The target was a DUF1127 domain-containing protein from Sulfitobacter marinus, and the binder was a nanobody (VHH). All structures were computed, and every effect on binding was a call from a predicted interface, not a measurement.

Target sequence: MAYLNATTAPSLADRFNAVMSMIATRRKQARVYRATFNELSSLSNRELADLGMSRSQIRSIALETGRNAA

Starting nanobody: QVQLVETGGGLVQPGGSLRLSCTASGFTSGSGFLTWYRQAPGKQRELVAVISLIGAFENYTDSVRGRFTISRDNTKNMVYLQMNSLKPEDTAVYYCNVVRGGSWGQGTQVTVSS

Predicted structure:
């Protein structure tokens, strides 16, 4: 038996935990997306311009911010 | 009304670093973003960086991207601007403000000169 040189295949528990971790990450990303979108959407066009952005950019900015939260 | 106080400016050589601090009295939940601006003599005030006080959003003007980092410490109600690789072009009075209800403070002078 080559235990010192063998890799152990992931168990069913390991695969389940990987799926749960991925779900938690996706949920955090969704929360960050919604929070960013809601924050920016609550600003007037003038307030958005003070931040260097336009209202048409809000969705793409919120998507990027959510993706980067993981 | 939110009163902003900027600190941490000074004289530094090119390539040097400074860390600016912004302290606010009376921050409210309605004030969701804090922005750093700078104004060089004879120029208009320009955007430098912005951070969400609640979320994860931050952004920078192109001339400072990669050199400056905005961050916050919610436990102390402080926002920081870490300025690395400073250039003479960064010389200005730096101000922080919030997008709603803020008043301009006196600013903090940053001078980058050999």

Numbering runs sequentially along each chain, without an antibody scheme. At the start, the binder's Leu47 (framework), Val50 (CDR2) and Val99 (CDR3) gathered around target Leu51. Binder Phe33 (CDR1) lay against target Glu39 and Leu40, and binder Phe57 (CDR2) against target Met53 and Ile61. The binder's Tyr37 (framework) hydrogen-bonded to the backbone of target Asp50, while its Arg100 (CDR3) bonded to the backbone of target Ser42 and formed a salt bridge with target Glu47.

## Step 1: G55T, A56R, F57Y

In CDR2, Gly55 had no regular target contact, Ala56 grazed target Thr65, and Phe57 rested on target Met53 and Ile61. Together the substitutions were predicted to impair binding. The variant could not be placed reliably, so no single cause emerged.

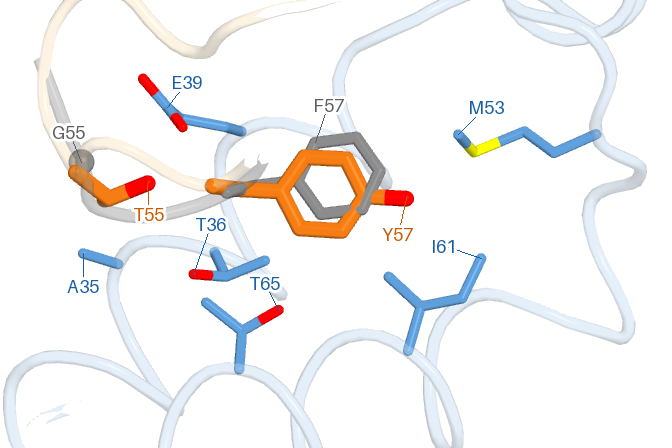
F57Y and G55T overlaid on the earlier pose near target Glu39, Met53 and Ile61, with old side chains gray, new ones orange and target residues blue. Dashes in these pictures mark polar contacts in a single prediction; the text counts only contacts that most of the models share.

## Step 2: F57I

Only Phe57, the ring against target Met53 and Ile61, was changed. This was expected to make a looser binder than the current lead, and the pose became uncertain. Isoleucine is hydrophobic too, but may have lacked the reach and flat face to cover this patch.

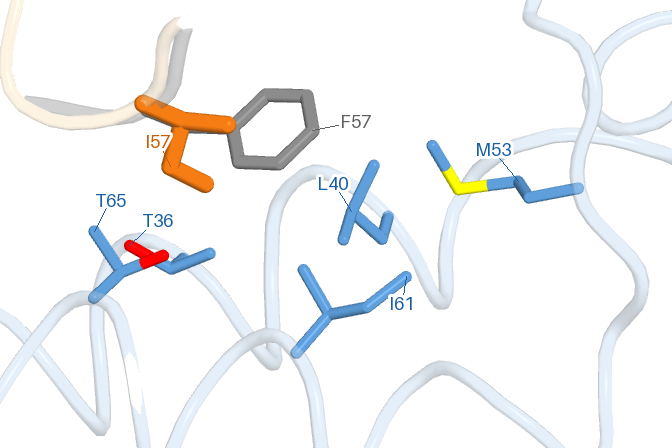
F57I overlaid on the earlier pose near target Leu40, Met53 and Ile61.

## Step 3: G55R

Gly55 in CDR2 had no lasting contact with the target. The variant's predicted affinity was lower, with no dependable pose. Glycine permits backbone angles that other residues resist, and the loop may have needed that freedom.

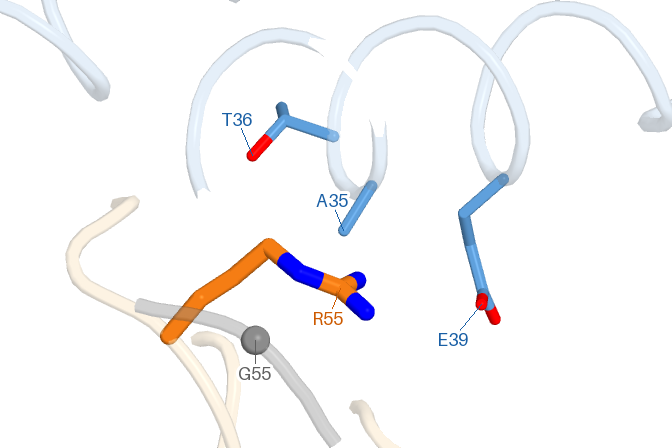
G55R near target Ala35, Thr36 and Glu39.

## Step 4: L53R

Leu53, also in CDR2, did not consistently touch the target. L53R was predicted to improve binding and was carried forward. Arg53 only brushed target Ala35 and Glu39. A positive charge near the glutamate may have helped, although no salt bridge appeared.

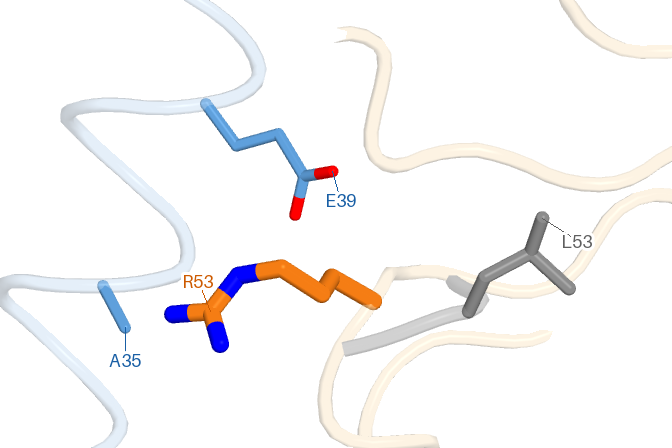
L53R beside target Ala35 and Glu39.

## Step 5: F57W

The binder's Phe57 still covered target Met53 and Ile61. With tryptophan, the variant was modelled as a looser binder than the current lead. The larger ring kept both contacts and added target Thr65, so the contacts did not explain the decline.

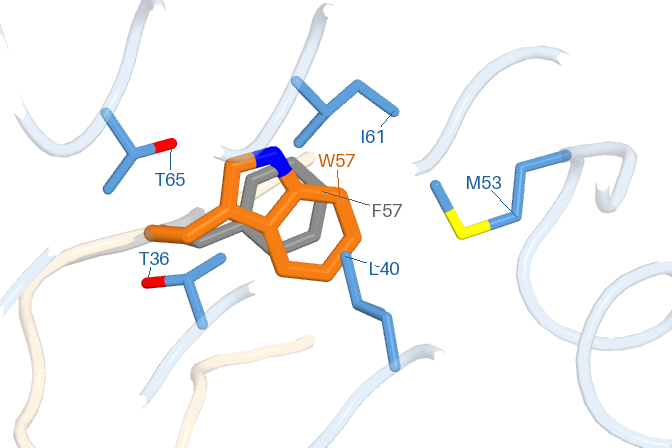
F57W near target Met53, Ile61 and Thr65.

## Step 6: S52D

Ser52 in CDR2 lightly touched target Glu39. Predicted affinity fell with S52D. The pose shifted, leaving Asp52 grazing target Thr65. Binder Phe57 gained target Thr65, and target Leu43 exchanged binder Phe33 for Val99. Repulsion between the new carboxylate and target Glu39 may have driven the move.

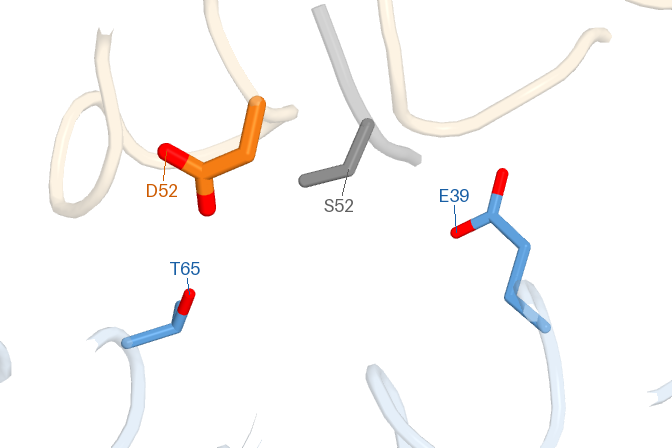
S52D with target Glu39 and Thr65.

## Step 7: T35Y

Thr35 in CDR1 just reached target Leu51. T35Y was predicted to impair binding severely, and no convincing complex emerged. A tyrosine ring may have been too bulky for the space around that leucine.

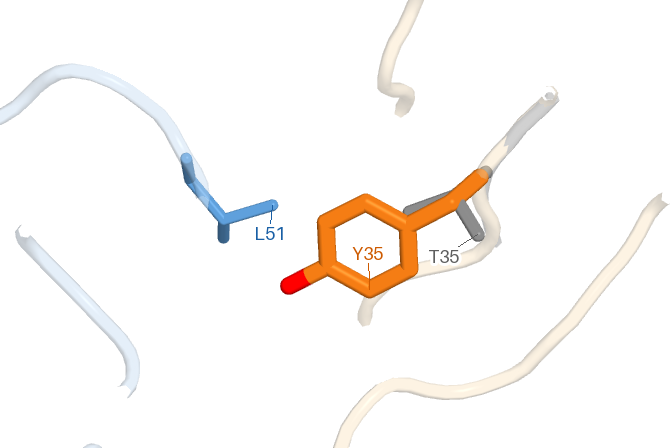
T35Y overlaid on the earlier pose beside target Leu51.

## Step 8: S31R, T35S, F57D

In CDR1, Ser31 had no stable contact and Thr35 skimmed target Leu51, while Phe57 in CDR2 lay on target Met53 and Ile61. The combination was expected to make a much looser binder, whose placement was unresolved. Aspartate on a hydrophobic patch was a plausible cause, but was not tested alone.

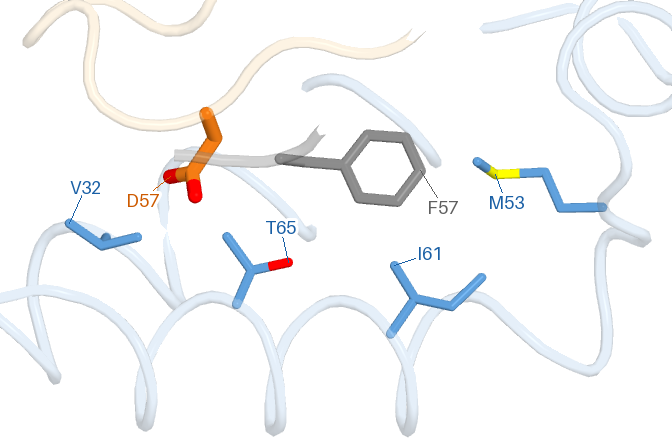
F57D near target Met53, Ile61 and Thr65.

## Step 9: I54S

Ile54 in CDR2 leaned on target Val32. Predicted affinity was much higher with I54S, and this variant became the current lead. Ser54 hydrogen-bonded to target Glu39 through both its side chain and its backbone. Binder Ser52 also settled against that glutamate and bonded to it, and binder Phe57 gained target Thr36. The small hydroxyl side chain seemed to let the loop close around the carboxylate, a good trade for one hydrophobic contact.

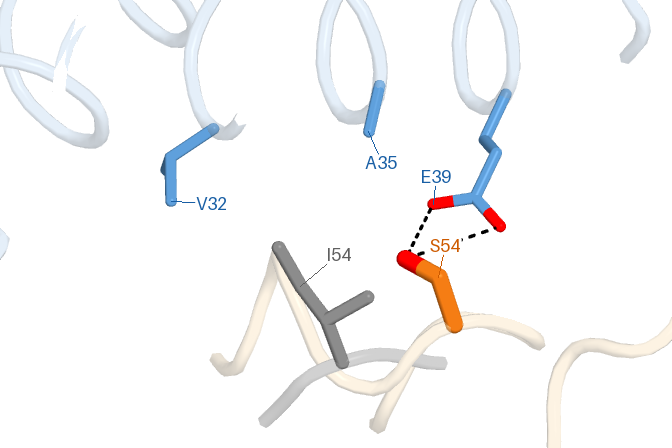
I54S near target Val32, Ala35 and Glu39.

## Step 10: V50E

Val50 in CDR2 sat against target Leu51. V50E was predicted to weaken binding sharply. Glu50 still met the leucine, and binder Phe33 now touched it, but binder Leu47 lost it. Binder Arg100 gave up its bonds to target Ser42 and Glu47 and lay against the like-charged target Arg46. Burying a charge in this hydrophobic cluster plausibly disturbed the surrounding interface.

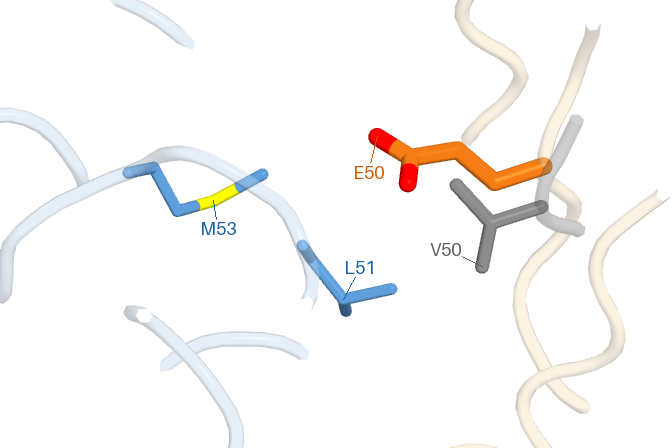
V50E beside target Leu51 and Met53.

## Step 11: F33L, F57M, V99I

In the current lead, binder Phe33 touched target Glu39, Leu40 and Leu43. Binder Phe57 spanned target Thr36, Leu40, Met53 and Ile61, and binder Val99 met target Glu47 and Leu51. With these substitutions, the variant was modelled as a looser binder. Ile99 kept its partners, but Leu33 and Met57 both lost target Leu40, and Met57 also lost target Ile61. The bond from binder Ser52 and the backbone bond from binder Ser54 to target Glu39 disappeared. The two rings may have helped seat the loop, though their effects were not separated.

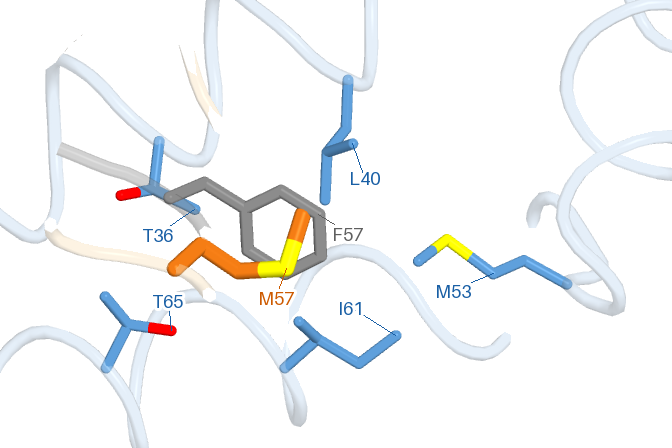
F57M near target Thr36, Leu40, Met53 and Ile61.

## Step 12: S31T, S54Q, R100S

Binder Ser31 grazed target Leu43, binder Ser54 bonded to target Glu39, and binder Arg100 bonded to target Ser42 and Glu47. The variant's predicted affinity was far lower. Thr31 made fuller contact with target Leu43, but Gln54 only brushed target Ala35 and Glu39, and Ser100 only brushed target Glu47 and Asp50. Two sets of polar bonds vanished together, and either loss could have contributed.

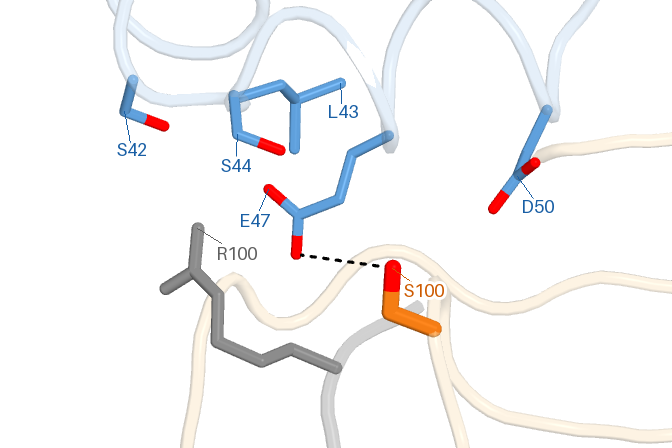
R100S near target Ser42, Glu47 and Asp50.

## Step 13: S54V

Ser54, with its side-chain and backbone bonds to target Glu39, was replaced alone. S54V was predicted to impair binding greatly, leaving no trustworthy pose. Valine, like the original isoleucine, is branched and has no hydroxyl, which suggested that the position needed a small hydrogen-bond donor.

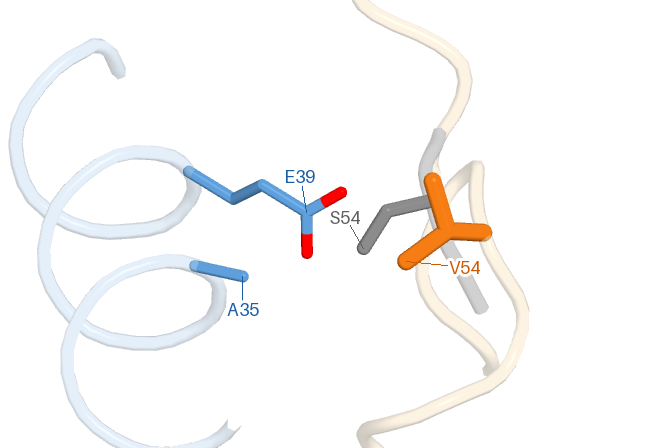
S54V beside target Ala35 and Glu39.

## Step 14: F33V, R53S, F57E

Binder Phe33 and Phe57 flanked target Leu40, and the backbone of binder Arg53 by now bonded to target Glu39. The trio was expected to make a far looser binder, which found no well-defined position. Losing both rings and putting a charge on the hydrophobic patch offered a reasonable, if unproven, explanation.

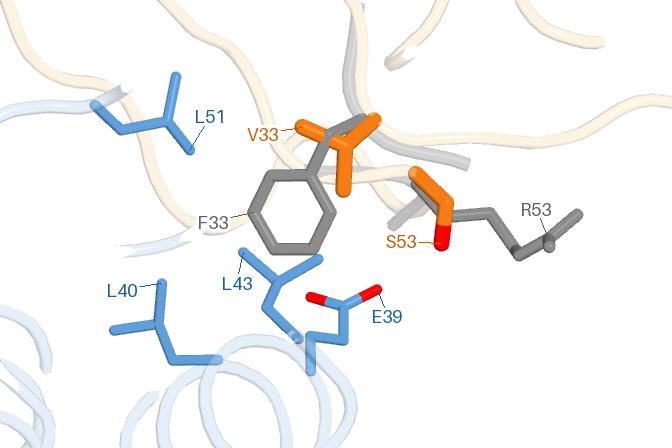
F33V and R53S overlaid on the earlier pose near target Glu39, Leu40 and Leu43.

## Step 15: S31W, R53W, F57N

Binder Ser31 skimmed target Leu43, binder Arg53 offered its backbone to target Glu39, and binder Phe57 covered the patch around target Met53. Predicted affinity dropped steeply, and the pose was unreliable. Asparagine may have covered the patch poorly, or the tryptophans may have crowded the interface.

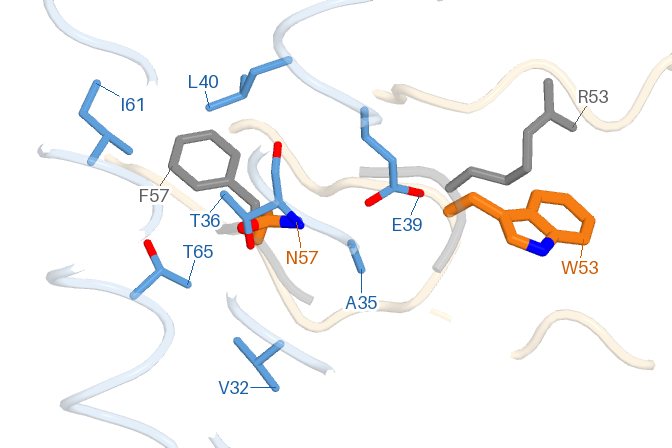
F57N and R53W overlaid on the earlier pose near target Thr36, Glu39, Leu40 and Ile61.

## Step 16: R53K

Arg53 in CDR2 reached target Glu39 through its backbone. R53K was predicted to make little or no difference to binding, and arginine was retained. Lys53 kept the same bond and the same charge, so the guanidinium group itself seemed unnecessary.

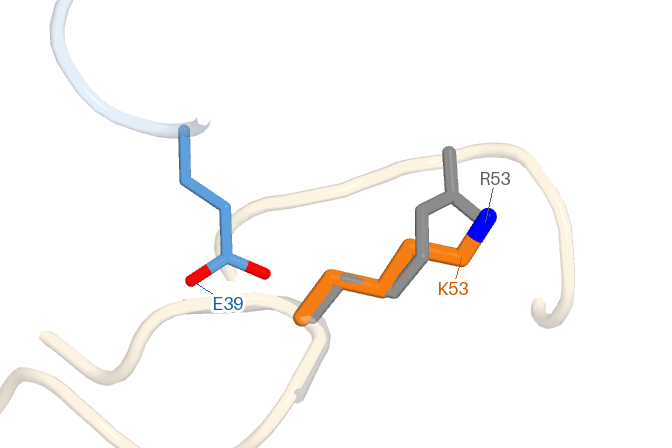
R53K beside target Glu39.

## Step 17: F57W, E58T, R100G

Binder Phe57 lay on target Thr36, Leu40, Met53 and Ile61, its neighbor Glu58 had no persistent contact, and binder Arg100 held target Ser42 and Glu47. The combination was modelled as a tighter binder and became the current lead. Trp57 kept all of the ring's partners and added target Thr65, while Thr58 stayed clear. Gly100 merely grazed target Glu47, and binder Arg53 lost its backbone bond to target Glu39.

F57W alone had been unfavorable in step 5, before I54S, so the gain could not be assigned to tryptophan. Its value may have depended on Ser54 or on the accompanying substitutions. The Arg100 salt bridge was dispensable in this setting, which hinted that S54Q had mattered more in step 12.

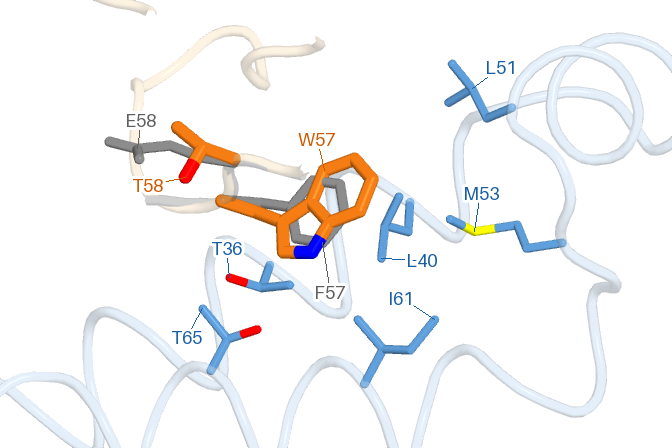
F57W and E58T near target Thr36, Leu40, Met53, Ile61 and Thr65.

## The final design

The best design carried L53R, I54S, F57W, E58T and R100G. It was predicted to bind far better than the start, with a confidently modelled interface.

Final nanobody: QVQLVETGGGLVQPGGSLRLSCTASGFTSGSGFLTWYRQAPGKQRELVAVISRSGAWTNYTDSVRGRFTISRDNTKNMVYLQMNSLKPEDTAVYYCNVVGGGSWGQGTQVTVSS

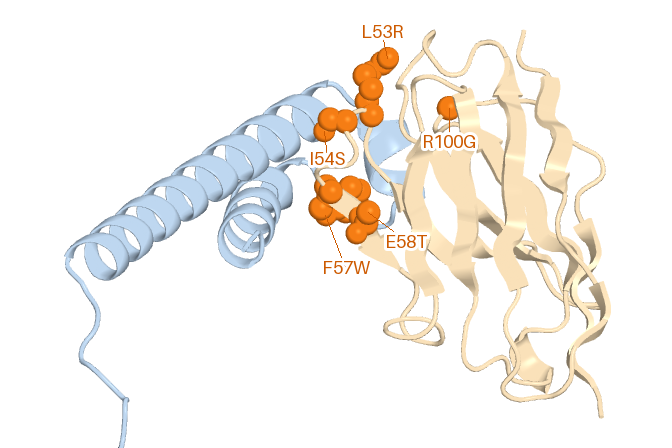
The final complex, with the target pale blue, the binder pale orange and side chains that differ from the start as orange spheres.

## What the predictions favored

The predictions favored small hydrogen-bond donors around target Glu39, supplied by serines at binder positions 52 and 54. Arginine and lysine served about equally at neighboring position 53.

The rest of the interface was largely hydrophobic. Binder Phe33 covered target Glu39, Leu40 and Leu43, while binder Leu47, Val50 and Val99 enclosed target Leu51. Binder position 57 suited an aromatic ring over target Thr36, Leu40, Met53 and Ile61: phenylalanine, or tryptophan in the final combination.

The predictions disfavored acidic residues at binder positions 50 and 52, branched hydrophobic residues at 54, tyrosine at 35 and arginine in place of Gly55. Every variant without an aromatic ring at 57 also fared worse, although most carried other substitutions too.